A phenylalanine on a loop offers a binder an aromatic foothold on this target, a bacterial DUF4304 domain-containing protein. The rest of the site runs across histidine-bearing strands to an acidic loop and a pair of helical aspartates. The binder is a helical minibinder of 91 residues. Every structure here is a prediction, and calculation rather than experiment decides whether a mutation strengthens binding, weakens it or leaves it alone.

Target sequence: MLERVFQELRAIGMEPRIVDFPGFSISGQAIVLDIDVKHGRFKDKTVTLALSFQEDAYPEYPPHFVHFKSSISTPIATRHSTHDFEGENWSAYSLPPSDFWDGLKSSEKNMRTYYQRHLLRVLARL

Starting binder: MSREERIARRRENFRRTPPELRRAVWRHYDARLIGMPPEDIREFFRRYNDAADENFERNGPPDGSQEDLDRREAALKRIVDEIVEEIRRER

Co-folded model of the target and the binder:
Amino acid sequence: MLERVFQELRAIGMEPRIVDFPGFSISGQAIVLDIDVKHGRFKDKTVTLALSFQEDAYPEYPPHFVHFKSSISTPIATRHSTHDFEGENWSAYSLPPSDFWDGLKSSEKNMRTYYQRHLLRVLARL
Amino acid sequence: MSREERIARRRENFRRTPPELRRAVWRHYDARLIGMPPEDIREFFRRYNDAADENFERNGPPDGSQEDLDRREAALKRIVDEIVEEIRRER
């Protein structure tokens, strides 16, 4: 499951890392990304985030939690929990795509679509 | 059952679950997971995913009626609540 996610993100020019990220999935792993933000409060800044997945549900189910460093205070959603990773505290948010993911054709259920139609919007609204 | 067979089963059960049912249940457990330690959230999903697969297989394919959808939603929400309570007691 994470191998597919990793390859799809690489295919769109990103440099994902698979990391040990306790909790949120049975594997205890997540994908970490650095994204240059184009709009909103963090315009022209790089935001580091992590994505965690319900085990074995991708691509039928998109990333369930989006994680940000806790220095980012945002009203976008309720913070579920915090934890320490790589010397920093991280905050977990439940930010799955709404109905649009369930309406996609199978060929569109990929990380390009997730990034372009959901994650960029999340980042603009931080 | 092999690990690969279990994964294929879970993906198929998830695909055949009506989206509105999935959304109703995940909103329910998201609310219950707030403030829970990360290791407990991991354990919740481990137990919930297994229980949801067993529940789906016991009930068979959805029949499309609102009555069936409501019954499945109630059953899954009860499973969520039971698992959350179990994990809290084990703390």

At the start, the binder's first helix lies along the target's acidic loop, from Glu55 to Tyr61. Its second helix presents arginines to the target's Asp99 and Asp102, then crosses His64 and Ser94. A connecting loop runs beside the target's His80, and the third helix covers that phenylalanine, Phe24. Each trial mutates the running best and is compared with it.

The first trial, Gly35Leu in the binder's connecting loop, ranks worse. The glycine makes a backbone-to-backbone hydrogen bond with the target's His80, and with leucine there the complex has no reliable predicted arrangement. Glycine may allow a close approach or a backbone shape that a larger residue makes difficult.

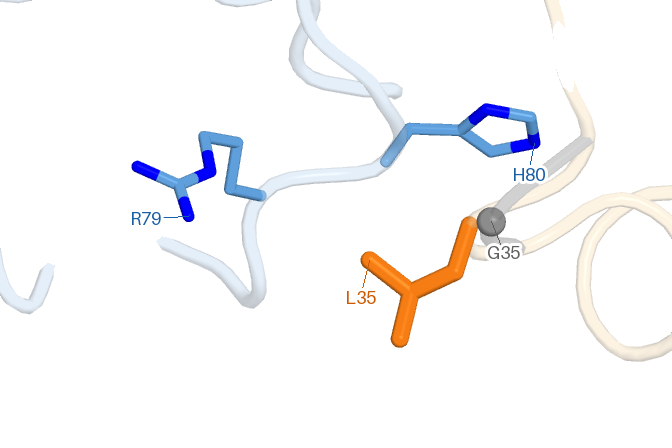
Gly35Leu beside the target's Arg79 and His80, with the old side chain in gray, the new one in orange and target residues in blue. Here and below, any dashes link polar atoms that lie close in one sampled model; the text counts only contacts that most of the models share.

Next door, Ile34Gly is disfavored by the calculation. The isoleucine rests against the target's Thr78 and His80, and without it the binder cannot be placed with confidence. Glycine probably costs both nonpolar contact and some of the loop's stiffness.

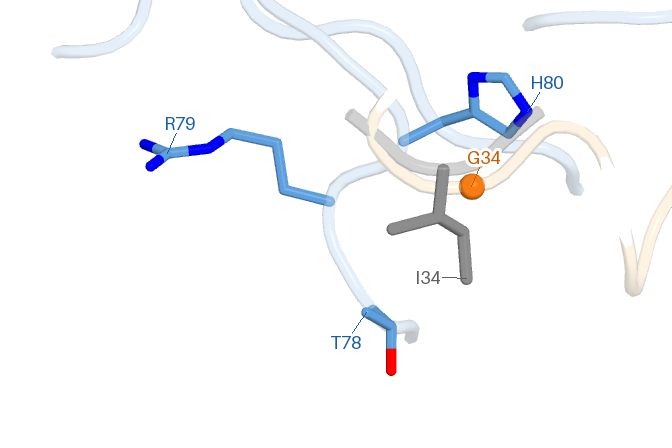
Ile34Gly with the target's Thr78, Arg79 and His80.

Ile34Val ranks better and becomes the running best. Valine keeps the contacts with the target's Thr78 and His80, suggesting that a compact branched side chain is enough. Elsewhere, the binder's Pro38 gains a backbone hydrogen bond with Phe24, its Tyr29 bonds to Tyr61 and its Arg23 settles against Asp99, while its Trp26 and Asp30 lose packing with His64 and His80, respectively. Trimming a methyl group may let the binder seat itself a little differently.

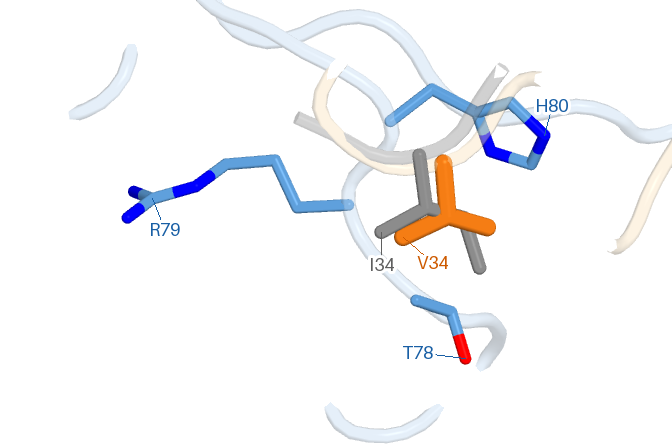
Ile34Val next to the target's Thr78, Arg79 and His80.

Ile7Val and Arg46Leu together are expected to enhance affinity, and both are carried forward. In the first helix, valine touches the target's Asp56 as isoleucine did. In the third, leucine packs against the target's Ile26, which arginine only grazed. The binder's Tyr29 switches its hydrogen bond from Tyr61 to Gln54, and its Arg42 loses one to the backbone of Ser25. Pairing leucine with isoleucine makes chemical sense, but neither mutation is tested alone, so the credit cannot be assigned.

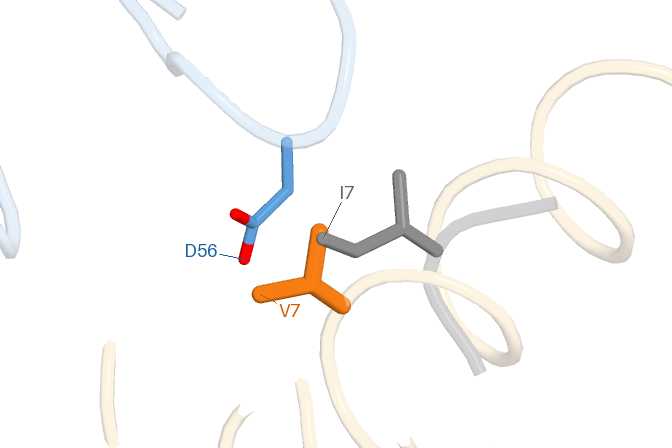
Ile7Val beside the target's Asp56.

With Arg42Trp, the design ranks far lower. This third-helix arginine lies along the target's Gly23, Ser25 and Ile26 and donates a hydrogen bond to the Ile26 backbone. The tryptophan variant yields no dependable pose. A broad, rigid ring presumably cannot follow the loop and reach its backbone as a slender arginine does.

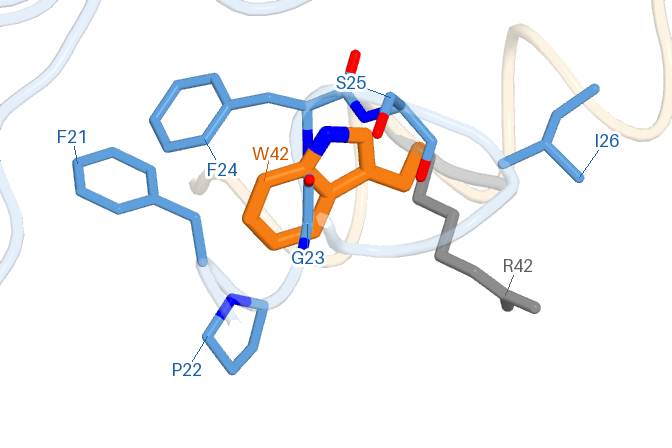
Arg42Trp laid onto the earlier design's pose, with the target's loop from Phe21 to Ile26.

The reverse exchange in the second helix, Trp26Arg, is favored by the calculation and is kept. Arginine packs against the target's Tyr61, His64 and Pro96, just as tryptophan does in the preceding design, and adds a hydrogen bond to Ser98. The binder's Met36 also gains a backbone bond to Ser81, although its Tyr29 lets go of Gln54. A long chain with a polar tip seems to suit this mixture of rings and hydroxyls, and positive charge may help near an acidic surface.

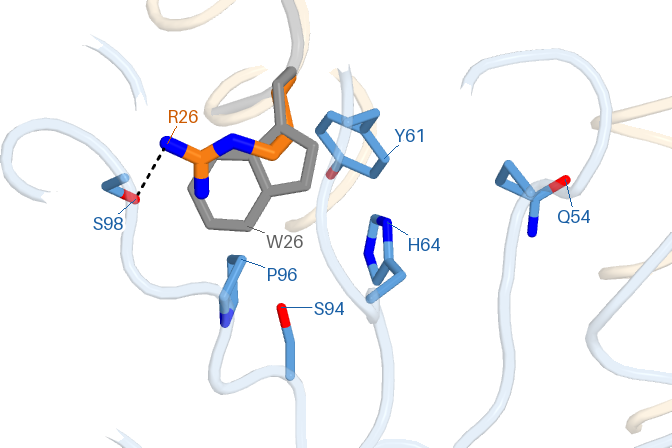
Trp26Arg among the target's Gln54, Tyr61, His64, Ser94, Pro96 and Ser98.

At the same position, Arg26Lys ranks about the same, so arginine stays. Lysine keeps the packing with the target's His64 and Pro96, gives up Tyr61, and hydrogen-bonds to Ser94 instead of Ser98. Apparently a flexible, basic side chain matters more than which serine it reaches.

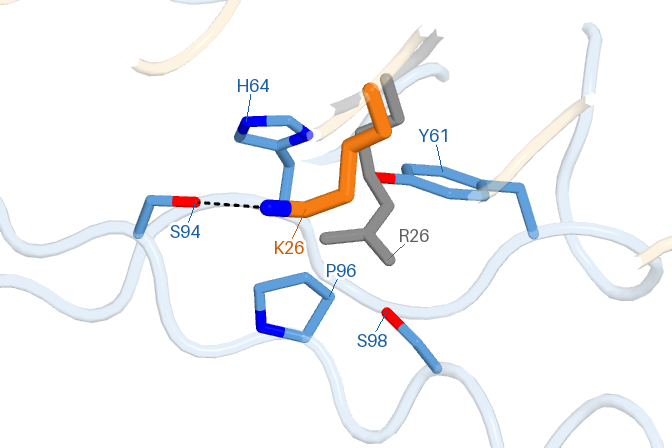
Arg26Lys with the target's Tyr61, His64, Ser94, Pro96 and Ser98.

Arg42Gly makes the design less likely to bind, by the model. Glycine only brushes the target's Phe24 and Ser25, so the packing along the loop and the bond to the Ile26 backbone are gone. A new salt bridge from the binder's Arg3 to Asp56 does not make up the difference. Taken with the tryptophan result, this suggests that the position needs arginine's combination of reach and hydrogen bonding.

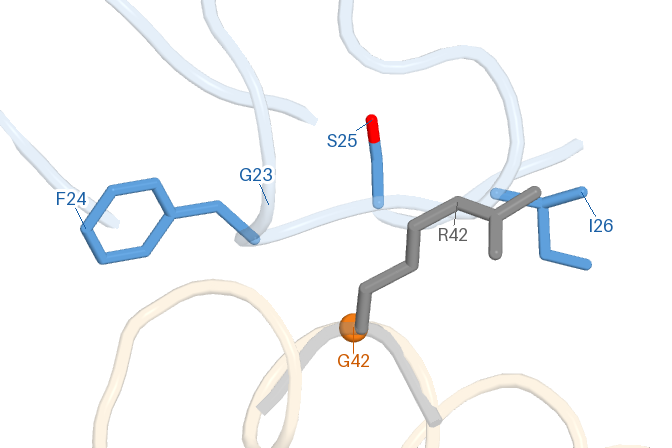
Arg42Gly against the target's Gly23, Phe24, Ser25 and Ile26.

Pro38Met, near the start of the third helix, is expected to reduce affinity. Methionine still packs against the target's Phe24 and His83 and also reaches Gly23, but the backbone hydrogen bond with Phe24 disappears. Proline has no amide hydrogen, so that bond uses its carbonyl, which the rigid ring may help to position.

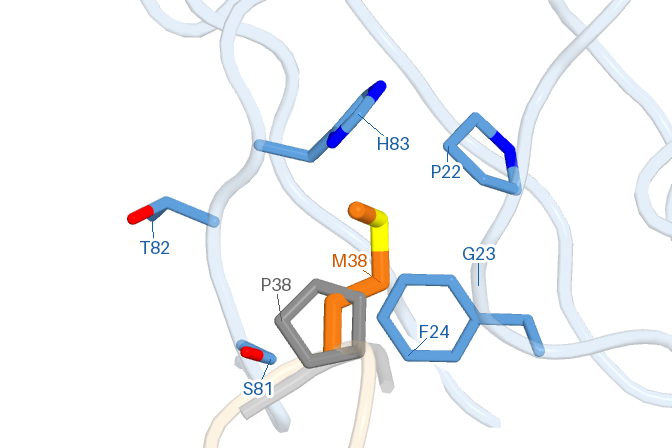
Pro38Met near the target's Pro22 to Phe24 and Ser81 to His83.

Further along that helix, Asn49Val ranks far worse. The asparagine makes only glancing contact with the target's Ile26 and Gln54, yet the valine variant has no trustworthy placement. Such light contacts do not explain so large an effect. Perhaps a branched, nonpolar side chain sits poorly in the helix, or beside the target's polar loop.

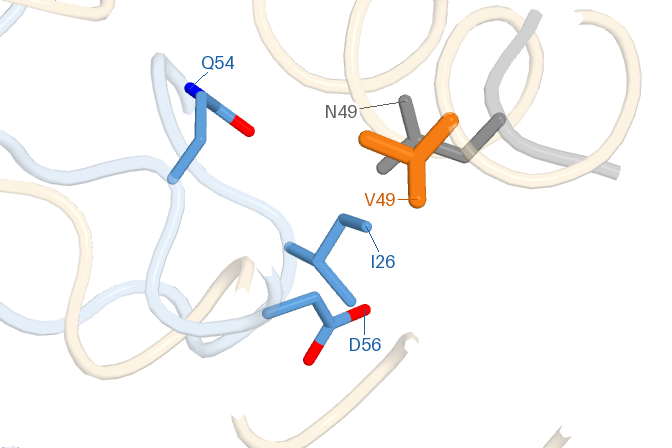
Asn49Val laid onto the earlier design's pose, near the target's Ile26, Gln54 and Asp56.

Glu39Thr leaves the ranking essentially unchanged and is not adopted. Both side chains merely skim the target's Gly23, so this third-helix position appears to be peripheral, with little need for a negative charge.

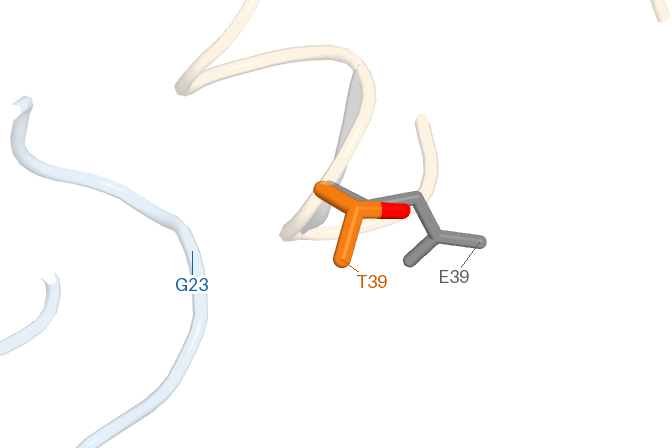
Glu39Thr beside the target's Gly23.

Back in the connecting loop, Gly35Gln ranks lower. The backbone hydrogen bond with the target's His80 survives, but the neighboring bond from the binder's Met36 to Ser81 is lost. The binder's Arg23 also loses its packing against Asp99, while its Arg15 gains a salt bridge with Glu60. Since both a nonpolar and a polar replacement fare worse, the likely problem is that this loop accommodates a side chain poorly here.

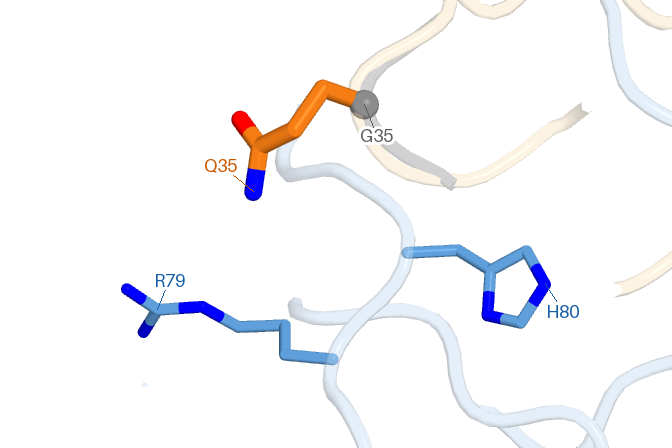
Gly35Gln with the target's Arg79 and His80.

By the model, Arg11Lys in the first helix makes binding more likely, and it joins the running best. Lysine preserves arginine's hydrogen bond to the backbone of the target's Tyr58, and adds packing against Ala57 and Glu60 and a salt bridge with Glu60. The charge is the same, so the shorter side chain probably just fits this loop better. The binder's Arg3, Tyr29 and Asn49 also gain polar contacts with Asp56, Gln54 and Glu55, respectively, while some packing against Ala57, Tyr61 and His64 is lost elsewhere.

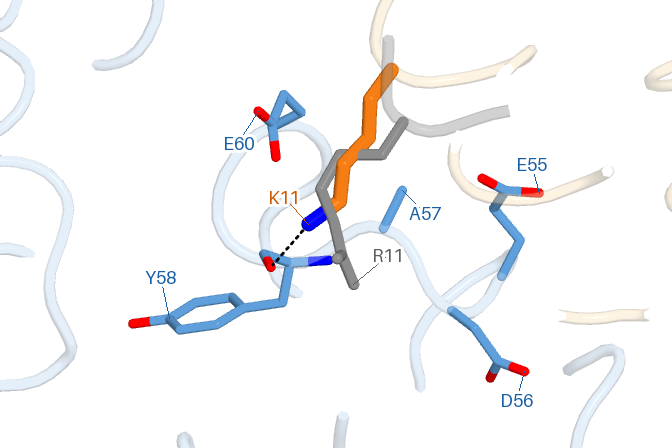
Arg11Lys at the target's Glu55, Asp56, Ala57, Tyr58 and Glu60.

The calculation is indifferent to Glu39Asp, and glutamate remains. In the running best, the glutamate now hydrogen-bonds to the backbone of the target's Gly23, whereas the shorter aspartate only grazes Pro22 and Gly23. That bond seems dispensable, in keeping with the threonine result.

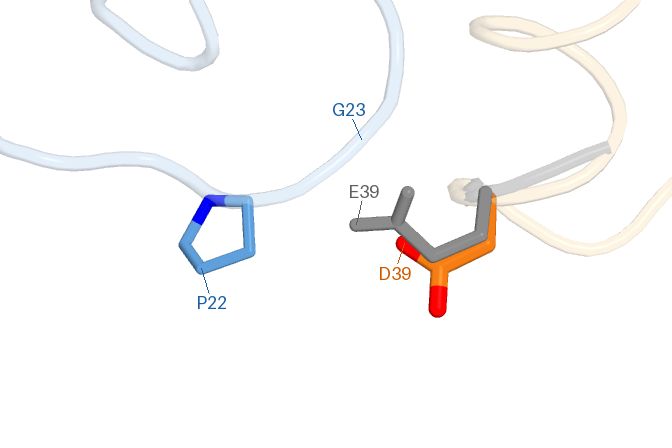
Glu39Asp near the target's Pro22 and Gly23.

Asn55Ala, in the binder's third helix, ranks level with the running best and is set aside. Neither residue makes a lasting contact with the target, which presumably explains the tolerance.

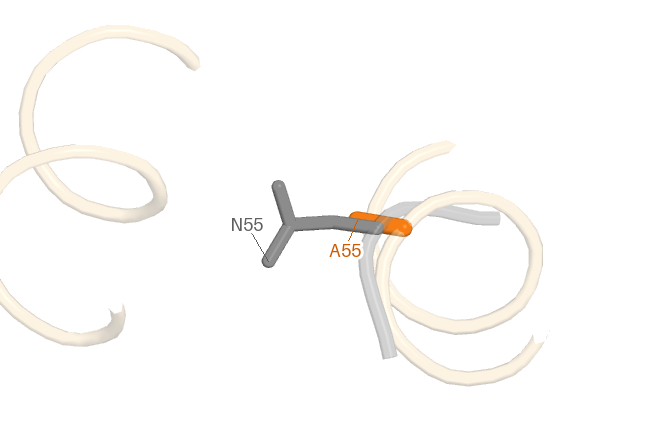
Asn55Ala, with no target residue close enough to be drawn.

The pairing of Arg16Gln in the binder's first helix with Asp81Glu in its fourth ranks higher, and both are retained. Neither position touches the target consistently, before or after. Elsewhere, the binder's Phe45 gains packing against Phe24, and its Asn49 gains a hydrogen bond to the Gln54 backbone. Any benefit is presumably indirect. Glutamate generally suits a helix better than aspartate does, but the contacts neither establish a cause nor separate the two mutations.

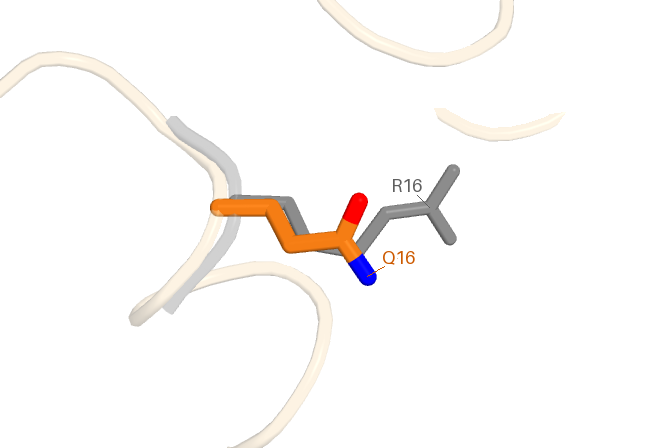
Arg16Gln, with no target residue near enough to show.

Tyr48Phe is expected to leave affinity about where it is, so tyrosine stays. Either ring sits in the third helix at the very edge of contact with the target's Gln54, and the hydroxyl appears to contribute little.

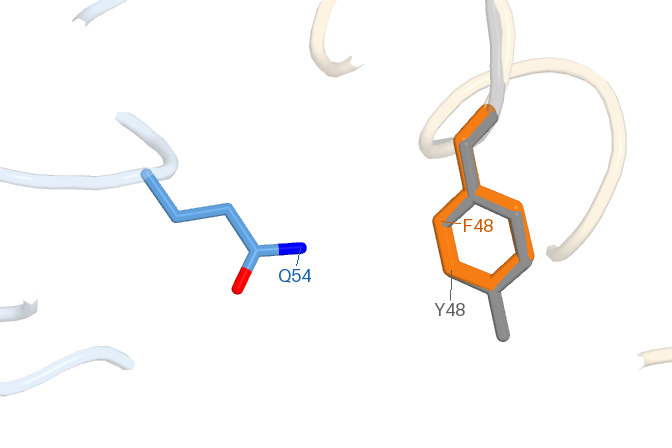
Tyr48Phe beside the target's Gln54.

Asp30Gly combined with Phe45Met is strongly disfavored by the calculation. In the second helix, the aspartate hydrogen-bonds to the target's His64 and Ser94, and through its backbone to His80. In the third, the phenylalanine nestles among the target's Phe24, Ile26, Gln54, His64 and Phe65. The double mutant has no convincing predicted pose. Glycine removes a polar anchor and may loosen the helix, while methionine replaces a flat ring with a flexible chain. Either change, or both, could be responsible.

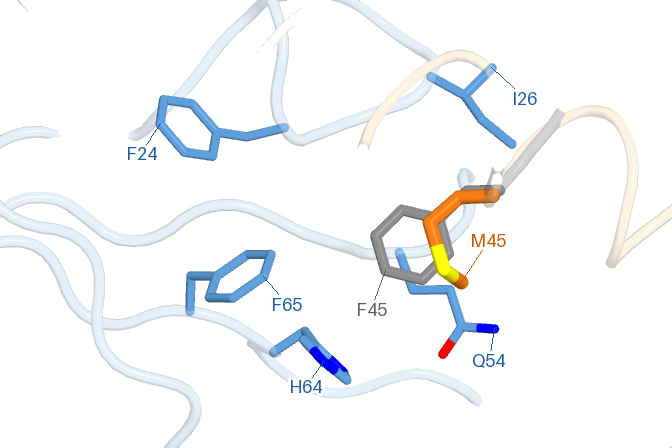
Phe45Met laid onto the earlier design's pose, among the target's Phe24, Ile26, Gln54, His64 and Phe65.

The best design overall carries Ile7Val, Arg11Lys, Arg16Gln, Trp26Arg, Ile34Val, Arg46Leu and Asp81Glu. It ranks far better than the starting binder, and its interface is predicted with confidence.

Final binder: MSREERVARRKENFRQTPPELRRAVRRHYDARLVGMPPEDIREFFLRYNDAADENFERNGPPDGSQEDLDRREAALKRIVEEIVEEIRRER

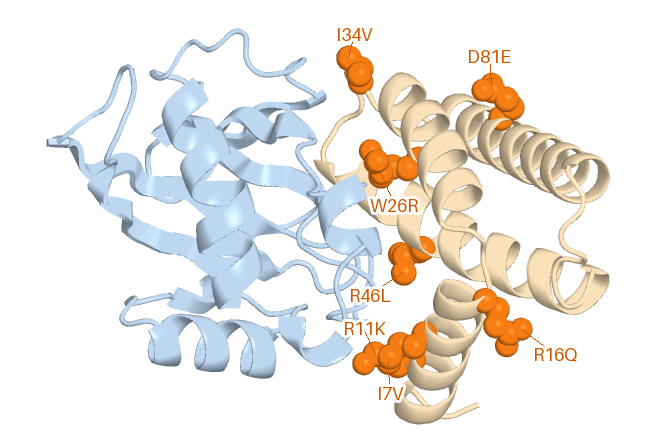
The whole final complex, with the target in pale blue, the binder in pale orange and the side chains that differ from the start as orange spheres.

For this target, the predictions favor a binder that meets the acidic patches with long, basic side chains. Binder Lys11 is preferred to arginine at the target's Tyr58 and Glu60, and either arginine or lysine serves at binder position 26, across His64 and Pro96. The final model also pairs binder Arg10 with Glu55, Arg15 with Glu60, and Arg22 and Arg23 with the Asp99 and Asp102 patch, though these arginines are never mutated.

Around the target's Phe24, Ile26 and Phe65, the model places a nonpolar face made of binder Ile41, Phe45 and Leu46. Binder Pro38 and Arg42 are favored for gripping the backbone of the Phe24 loop, as is Asn49 for hydrogen bonding to the target's Gln54 and Glu55. Beside the target's His80, the preference is for a compact valine at binder position 34 and glycine at 35. Binder Asp30 and Phe45 look worth preserving, although they are tested only together.

The predictions argue against adding a side chain at binder position 35, removing the one at 34, putting methionine at 38 or valine at 49, and trading Arg42 for either a bulky ring or glycine. Binder positions 39, 48 and 55 tolerate the substitutions tried and seem to offer the most freedom.